# Editing a helical minibinder against arylformamidase

How does a binder grip a surface where small hydrophobic side chains lie among charged ones? This site on arylformamidase from Actinomycetes offers a largely helical patch of alanine, leucine and valine, bordered by aspartate, glutamate and arginine. Every structure and binding effect here is a computed prediction, presumably a reasonable guess, but never a measurement.

The target sequence: MNTGTDPLPDPGADRETRDRAYLPGATISPDPFLREYARLSAEARRVLPWREIAYGPGDHERAHFFPAAPGAPLLVFVHGGYWQELGPAESAFAARDVVARGAAFAALGYGLAPRHRLDEIVAQVRRGVGRLCRDAEALGVDGRRVVLAGHSAGAQLVAMCLSSRPEAARIRAAVLISGLYELEPLLHTSVGPAIRLDPEEAARNSPVRALRAGMPPLLAVRGGDEPTGFADQQDLLVAAARAAGVEIAEMVVPGRNHFDLPLGLGDPSDPLGREVLARLAAPPGTARRTTGRAGTAA

The starting binder: KKKLKEEIEKRAKLFLKAFKSLFKKYRKKRKKNKDGGNDGDNNEKNLKARKKFIRVMLRLLRYFFDFLEEELEEEEEEE

A model of the two together, with the target as the first chain:
């Protein structure tokens, strides 16, 4: 039976309406931004030390790791693409900014749908995050200062890492950018069939359903110009996290769309970058309680 | 038993706090709609805001009940 809040699904026109709410490419071409992601990522690999880490047996179970000074904090970034596109090669676009500010950076790849089911993708990302945390000393990273960031589908994957798993205990904070947290609505969009999503898999992989006290502090961020589905998702996450005793702050960046927002990830002059860099800089072992200050950076 | 009661009470307090926060946001949106438009547009916007508020509340209740079921199962396994 329908597990959402809507008593009845709308007819076929409702699918097109739901696609517009959840498909950012319907109103703005993603191509220039994806090219910029790739360009900046290639530039980072050309000018910074880096290496590929194989964190699991699959071809896509790779991370591109960019070191900083010994004992630096680490930002792990998990890309979007509706679980179907991109990889670490296009996802290091913030590496120069982050390394210039004294933190190591990892772009985490994962297997893609439809070849991989969402359950498997979540397991891979948990494995990758866990490997980077366990190997922190060997990587020259302060393992007490690992921050996760995820964009779009990647935000869902980051949130799934934090749901009372051993990896959650090793994570200082998470920044969830333009994310998806309750997946039930996707069953009624073109995304659901494309990733072979069924209602049970959607429920298992909706992080809002697994929120628990003891998770690290969260920051939820979105652009003001994003499709309405992403606003609804962020509102639900914030409400659900507070109801579950999870510390969460929220931010909306005016004038930003789904694709240009993460470009500011490590930029100290960008509202998103400021929040990410602040979380990387915090002293180990003493996470400060946020007071809702995030999102007031105008 | 004492652990379960404490967790239920804590989650219930958090749920009520989340409800109050959502209601405050709903009131702010309703007030903004009133200030910014004619009566016909305001009525449609207010109905939409109320439906969204109710939908979020229903999801939070679902998640709270899921929490209770999970806690009960964990307690039974410990016994």
């Amino acid at each position: 039976m329908n597990t959402g809040t809507d008593p009845l699904p709308d007819p076929g026109a409702d699918r097109e309406t739901r696609d517009r709410a959840y498909l950012p490419g319907a109103t703005i071409s993603p191509d220039p931004f994806l090219r910029e992601y790739a360009r900046l990522s290639a530039e980072a690999r050309r000018v910074l030390p880096w290496r590929e880490i194989a964190y699991g047996p699959g071809d896509h179970e790779r991370a591109h790791f960019f070191p900083a000074a010994p004992g630096a904090p680490l930002l792990v970034f998990v890309h979007g693409g509706y679980w179907q596109e991109l990889g670490p090669a296009e996802s290091a676009f913030a590496a120069r900014d982050v390394v210039a500010r004294g933190a190591a950076f990892a772009a985490l790849g994962y297997g893609l749908a439809p070849r991989h089911r969402l359950d498997e993708i979540v397991a891979q990302v948990r494995r990758g995050v866990g490997r980077l945390c366990r190997d922190a000393e060997a990587l020259g990273v302060d393992g007490r200062r690992v921050v996760l960031a995820g964009h779009s589908a990647g935000a869902q994957l980051v949130a799934m890492c934090l749901s009372s798993r051993p990896e959650a205990a090793r994570i200082r904070a998470a920044v969830l950018i333009s994310g998806l947290y309750e997946l039930e609505p996707l069953l009624h969009t073109s995304v659901g069939p494309a990733i072979r999503l069924d209602p049970e898999e959607a429920a298992r992989n909706s992080p809002v359903r697994a929120l628990r006290a003891g998770m690290p502090p969260l920051l939820a961020v979105r652009g003001g110009d994003e499709p309405t589905g992403f606003a609804d998702q962020q509102d639900l996450l914030v409400a659900a996290a507070r109801a579950a005793g999870v510390e969460i702050a929220e931010m909306v960046v005016p004038g930003r769309n789904h694709f240009d927002l993460p470009l500011g990830l490590g930029d100290p002059s960008d509202p998103l970058g400021r929040e990410v860099l602040a979380r990387l800089a915090a002293p180990p072992g003493t996470a400060r309680r946020t007071t809702g200050r995030a999102g007031t950076a105008a | 038993k004492k652990k379960l009661k404490e967790e239920i009470e804590k989650r219930a307090k958090l749920f009520l706090k989340a409800f109050k926060s959502l209601f405050k946001k709903y009131r702010k949106k309703r007030k903004k709609n009133k200030d910014g438009g004619n009566d016909g547009d305001n009525n449609e916007k207010n109905l939409k805001a109320r439906k969204k508020f109710i939908r979020v509340m229903l999801r939070l209740l679902r998640y709270f009940f899921d929490f209770l079921e999970e806690e009960l199962e964990e307690e039974e396994e410990e016994e």

The binder lays two helices against the site. It has 79 residues, so any higher number belongs to the target. Each mutant is compared with the parent sequence, the best design so far, which changes only when a mutant improves on it.

1. L14F+K25V is predicted to bind far worse. In the binder's first helix, Leu14 rests against the target's Ala243 and Gly245, while Lys25 pairs with Glu250 near Arg242. The mutant cannot be placed reliably on the target, so there are no new contacts to tell us which edit is responsible.

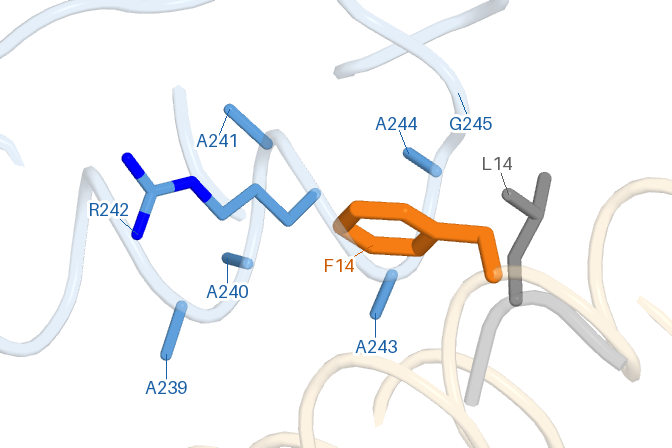
L14F is overlaid on the parent's pose near target Ala243 and Gly245, with the old side chain gray, the new one orange and target residues blue. The close-ups each come from a single predicted structure, whose polar contacts are dashed; the discussion ignores those that don't recur across predictions.

2. F15Y+E74D leaves predicted binding about the same. In the first helix, Tyr15 leans on the target's Ala243, which Phe15 only grazed. Position 74, in the second helix, has no lasting contact with either acid in place. Elsewhere, gains and losses of polar contacts may balance.

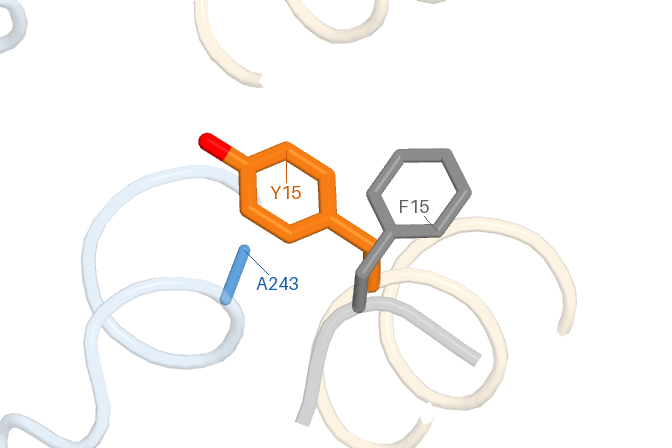
F15Y is shown beside target Ala243.

3. L60M+Y63F is strongly disfavored by the calculation. In the second helix, Met60 keeps leucine's contact with the target's Ala239 but loses Ala240. Phe63 retains tyrosine's packing and adds Leu236, but cannot hydrogen-bond to Glu182, and binder Arg59 stops leaning on that glutamate. A poorer local fit is plausible, though we cannot separate the edits.

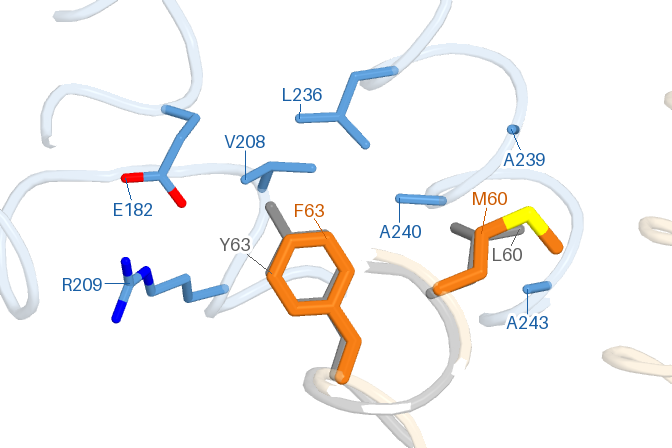
L60M+Y63F is shown with target Glu182, Val208, Arg209, Leu236, Ala239 and Ala240.

4. G36E+L68V is predicted to bind better and becomes the parent sequence. Neither position, one in each helix, touches the target steadily before or after. The binder shifts, losing the contact of Leu14 with Gly245 and the salt bridge of Lys25 with Glu250. The contacts do not explain this gain.

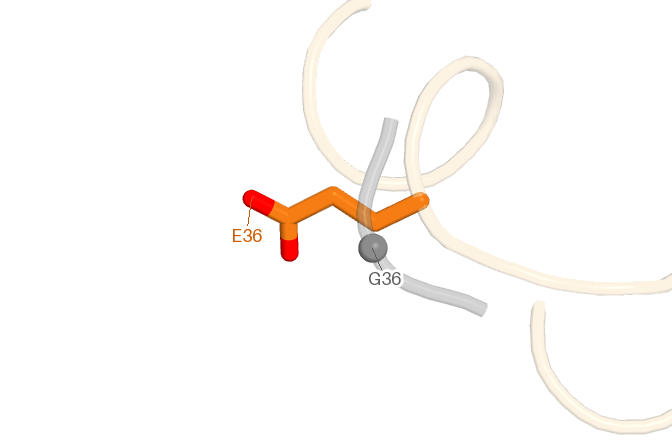
G36E is shown with no target residue close enough to draw.

5. With V56Y+L58N, both in the second helix, predicted binding is worse. Val56 only brushed the target's Leu236 and Ala239, whereas Tyr56 hydrogen-bonds to Asp232 and lies against Asp235. Position 58 stays out of contact. The ring may be too bulky, or asparagine may weaken the helix.

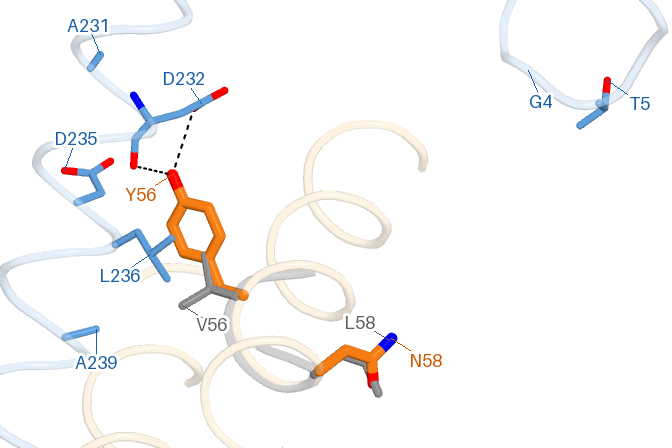
V56Y+L58N is shown with target residues including Asp232, Asp235, Leu236 and Ala239.

6. K52R+E70N makes little difference to the calculation. In the second helix, Lys52 paired with the target's Asp232 and Asp235; Arg52 keeps only Asp232 and approaches the like-charged Arg222. Asn70 gives up glutamate's salt bridge to Arg212. The binder shifts, and new first-helix contacts with Arg242 and Gly245 may compensate.

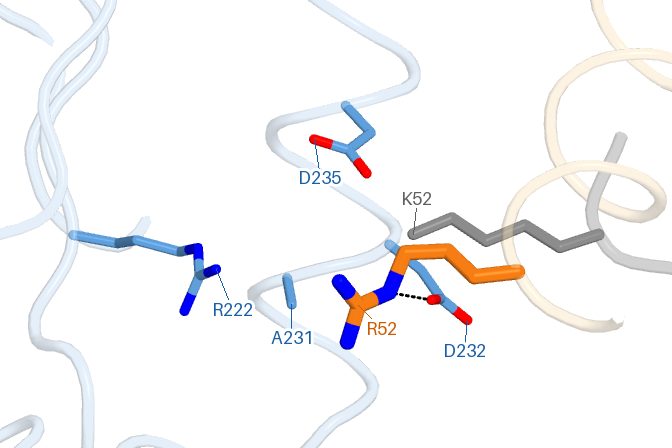
K52R is shown among target Arg222, Ala231, Asp232 and Asp235.

7. K25R+E70P is predicted to bind far worse, and no dependable placement emerges. Binder Lys25 has no steady partner in the parent sequence, while Glu70 pairs with the target's Arg212. Since the previous mutant tolerated losing that pair, I suspect proline disrupts the second helix, although Arg25 could contribute.

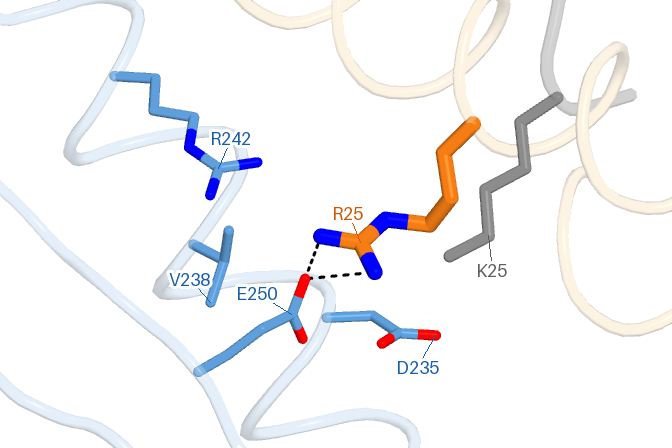
K25R is shown near target Asp235, Val238, Arg242 and Glu250.

8. S21I+K52R is favored by the calculation, and both edits are carried forward. In the first helix, Ser21 had no stable contact, but Ile21 settles against the target's Ala239 and Arg242. Arg52 again keeps the Asp232 bridge and loses Asp235, now also touching Ala231. The binder shifts, moving its Ala18 from Ala243 to Ala239. Isoleucine's added hydrophobic surface is a likely explanation, though it is never tested alone.

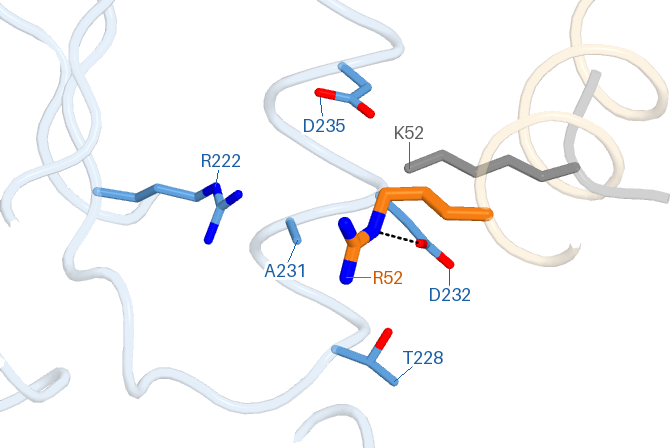
K52R is shown with target Arg222, Thr228, Ala231, Asp232 and Asp235.

9. The calculation disfavors L22N+M57S. Leu22, in the first helix, lay against the target's Asp235 and Ala239, while polar Asn22 scarcely reaches Ala239. Position 57, in the second helix, makes no lasting contact either way. The binder shifts, and its Ala18 and Ile21 also leave Ala239, so thinner packing there may contribute.

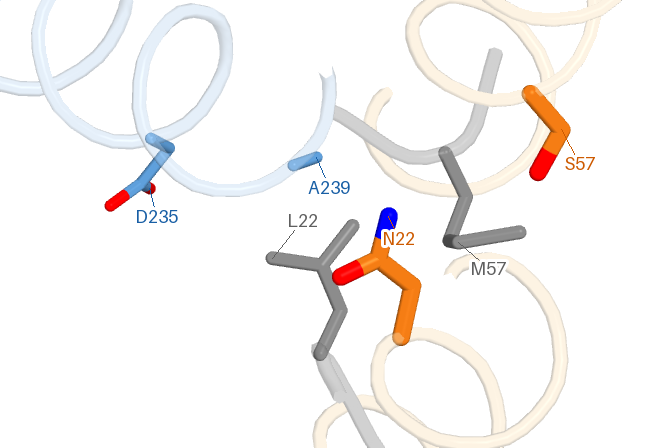
L22N+M57S is shown with target Asp235 and Ala239.

10. R59M+Y63I is predicted to bind better and gives us a new parent sequence. In the second helix, Arg59 paired with the target's Glu184 but sat near the positive Arg209. Met59 instead nestles against Pro185, Asp232 and Leu236. Ile63 gives up tyrosine's hydrogen bond and touches Glu182, Arg209 and Leu236, while binder Arg62 and Asp66 gain contacts with Glu184 and Arg209, respectively. Less repulsion and a closer nonpolar fit could both help; the credit belongs to the pair.

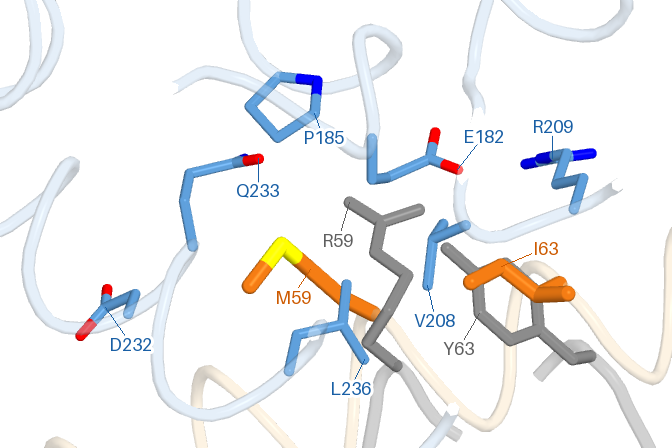
R59M+Y63I is shown with target residues including Glu182, Pro185, Arg209, Asp232 and Leu236.

11. For K2P+K51E, the prediction is essentially unchanged. Neither binder position engages the target before or after. Proline is probably tolerated because position 2 lies at the very start of the first helix, and the charge reversal in the second helix breaks no interface pair.

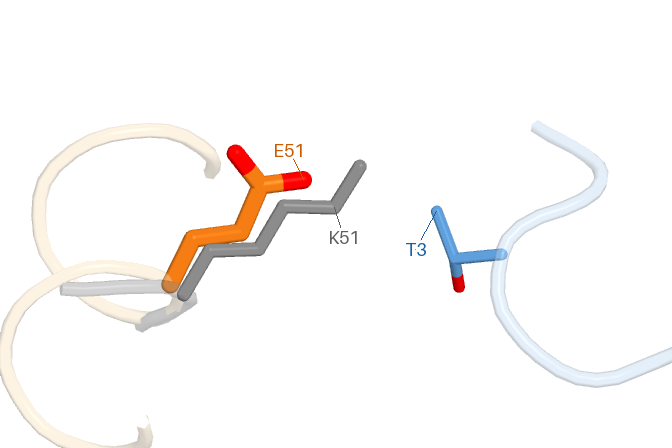
K51E is shown near target Thr3.

12. K1S+K29R is predicted to bind about as well as the parent sequence. The binder's first residue remains free. In the first helix, previously unengaged position 29 gains a salt bridge to the target's Asp235, but binder Lys25 stops resting on that aspartate, perhaps an even exchange.

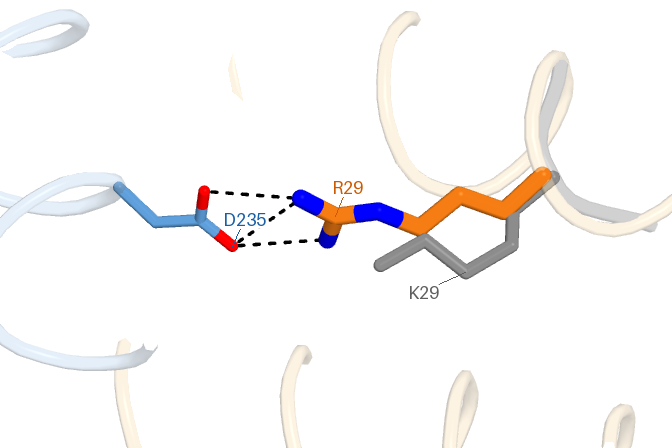
K29R is shown beside target Asp235.

13. E6R+L22N is heavily disfavored by the calculation. Both edits lie in the first helix, where position 6 makes no steady contact. Asn22 only skims the target's Asp235 and Ala239, which leucine covered, and binder Met59 loses Pro185 and Asp232. Looser packing by both helices may explain the drop, but neither edit is isolated.

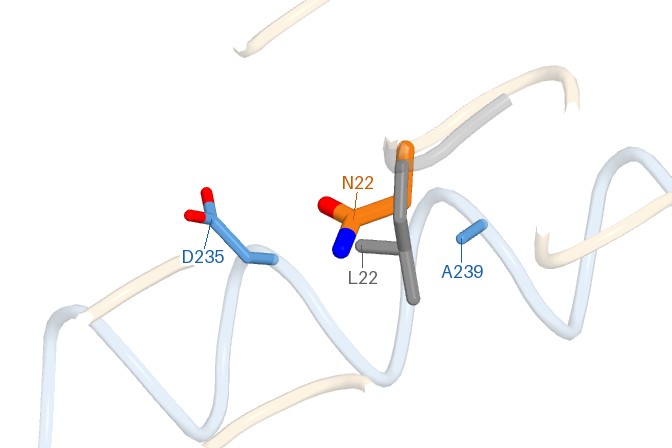
L22N is shown with target Asp235 and Ala239.

14. V56Y+I63M is predicted to bind worse. Tyr56 hydrogen-bonds to the target's Asp232 and Asp235 but abandons valine's contact with Leu236. Met63 exchanges Glu182 for Val208, and binder Ala18 and Leu22 each lose a contact. Both mutants containing Tyr56 are disfavored, suggesting that its hydrogen bonds do not repay its bulk, although each carries another edit.

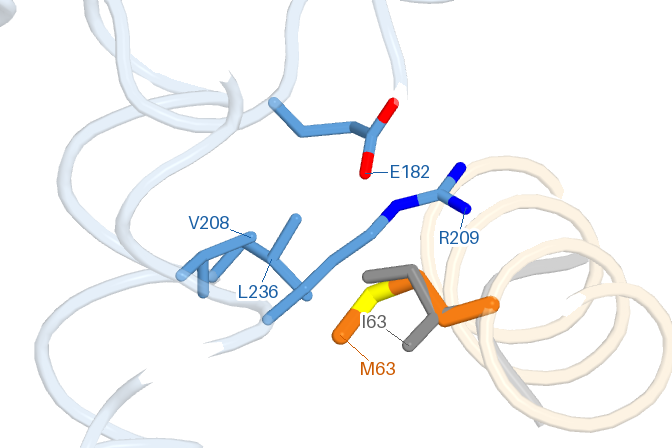
I63M is shown among target Glu182, Val208, Arg209 and Leu236.

15. L14D+A18V comes out about even in the calculation. In the first helix, Leu14 was only grazing the target's Ala243 and Ala244, so Asp14 forfeits little by disengaging. Val18 adds Ala240 to alanine's contact with Ala239, possibly offset by packing lost at binder Lys17, Val56 and Ile63.

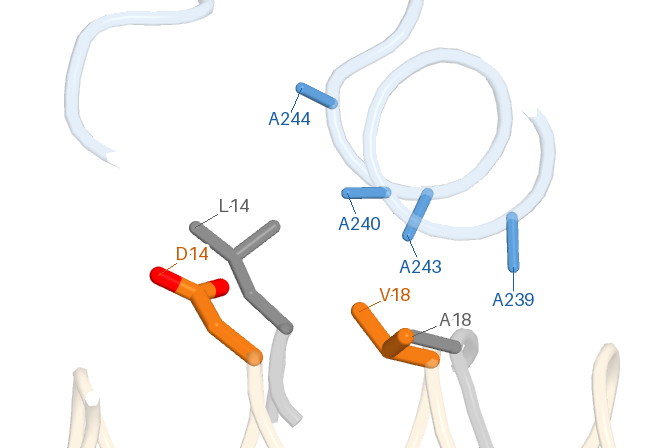
L14D+A18V is shown with target Ala239, Ala240, Ala243 and Ala244.

16. A12L+N38G has no clear effect on predicted binding. Binder position 12, in the first helix, and position 38, in a loop, stay off the target with either residue, which fits the result.

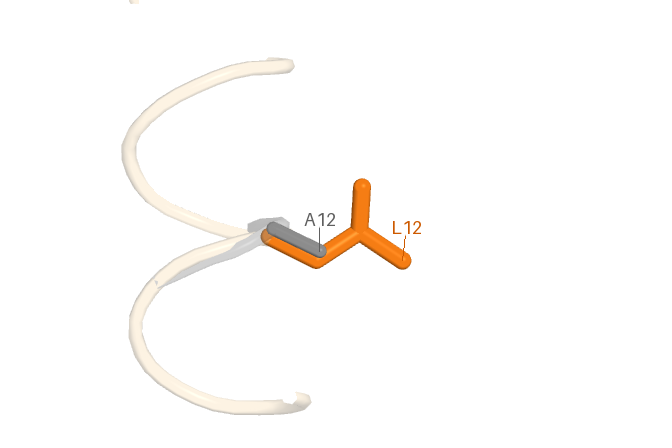
A12L is shown with no target residue within drawing range.

17. R11G+L22N is neither favored nor disfavored by the calculation. Position 11, in the first helix, has no steady contact before or after. Asn22 again loses most of leucine's packing, and binder Met59 leaves the target's Pro185. Asparagine is therefore not always costly here, and the contacts do not clearly explain why this pairing tolerates it.

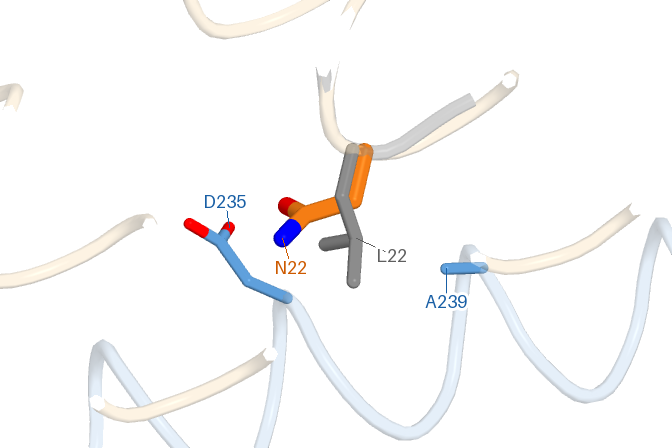
L22N is shown near target Asp235 and Ala239.

The best design is mutant 10, which carries S21I+G36E+K52R+R59M+Y63I+L68V and is predicted to bind far better than the start, with a confidently modelled interface.

Its sequence: KKKLKEEIEKRAKLFLKAFKILFKKYRKKRKKNKDEGNDGDNNEKNLKARKRFIRVMLMLLRIFFDFVEEELEEEEEEE

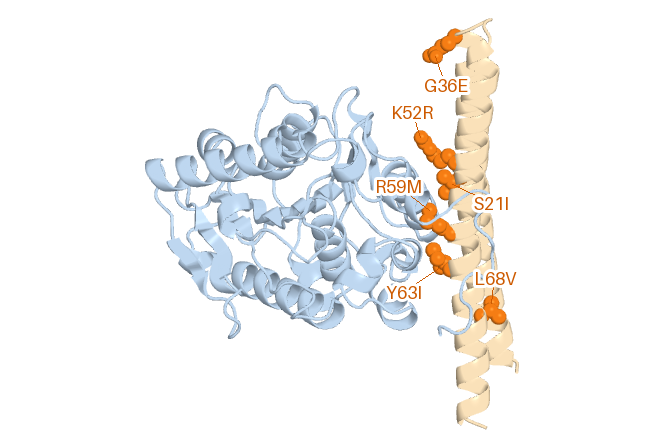
The final complex shows the target in pale blue and the binder in pale orange, with side chains that differ from the start as orange spheres.

So what does this target want? The predictions favor a nonpolar center of moderately sized side chains. On the binder's first helix, Ala18, Ile21 and Leu22 cover the target's Ala239. On the second, Val56, Met59, Leu60 and Ile63 surround Leu236, with methionine also reaching Pro185. Around this center, the favored design matches charges: binder Lys25 with Asp235 and Glu250, Arg55 with Asp232, Arg62 with Glu184, and Asp66 with Arg209.

Because the edits come in pairs, the cautions are inferences. The predictions lean against tyrosine at binder position 56, proline at 70, and the combinations L14F+K25V and L60M+Y63F. Leucine looks safer than asparagine at 22, though not indispensable. An extra hydrogen bond or salt bridge is no assurance of better predicted binding, especially when nearby packing is lost.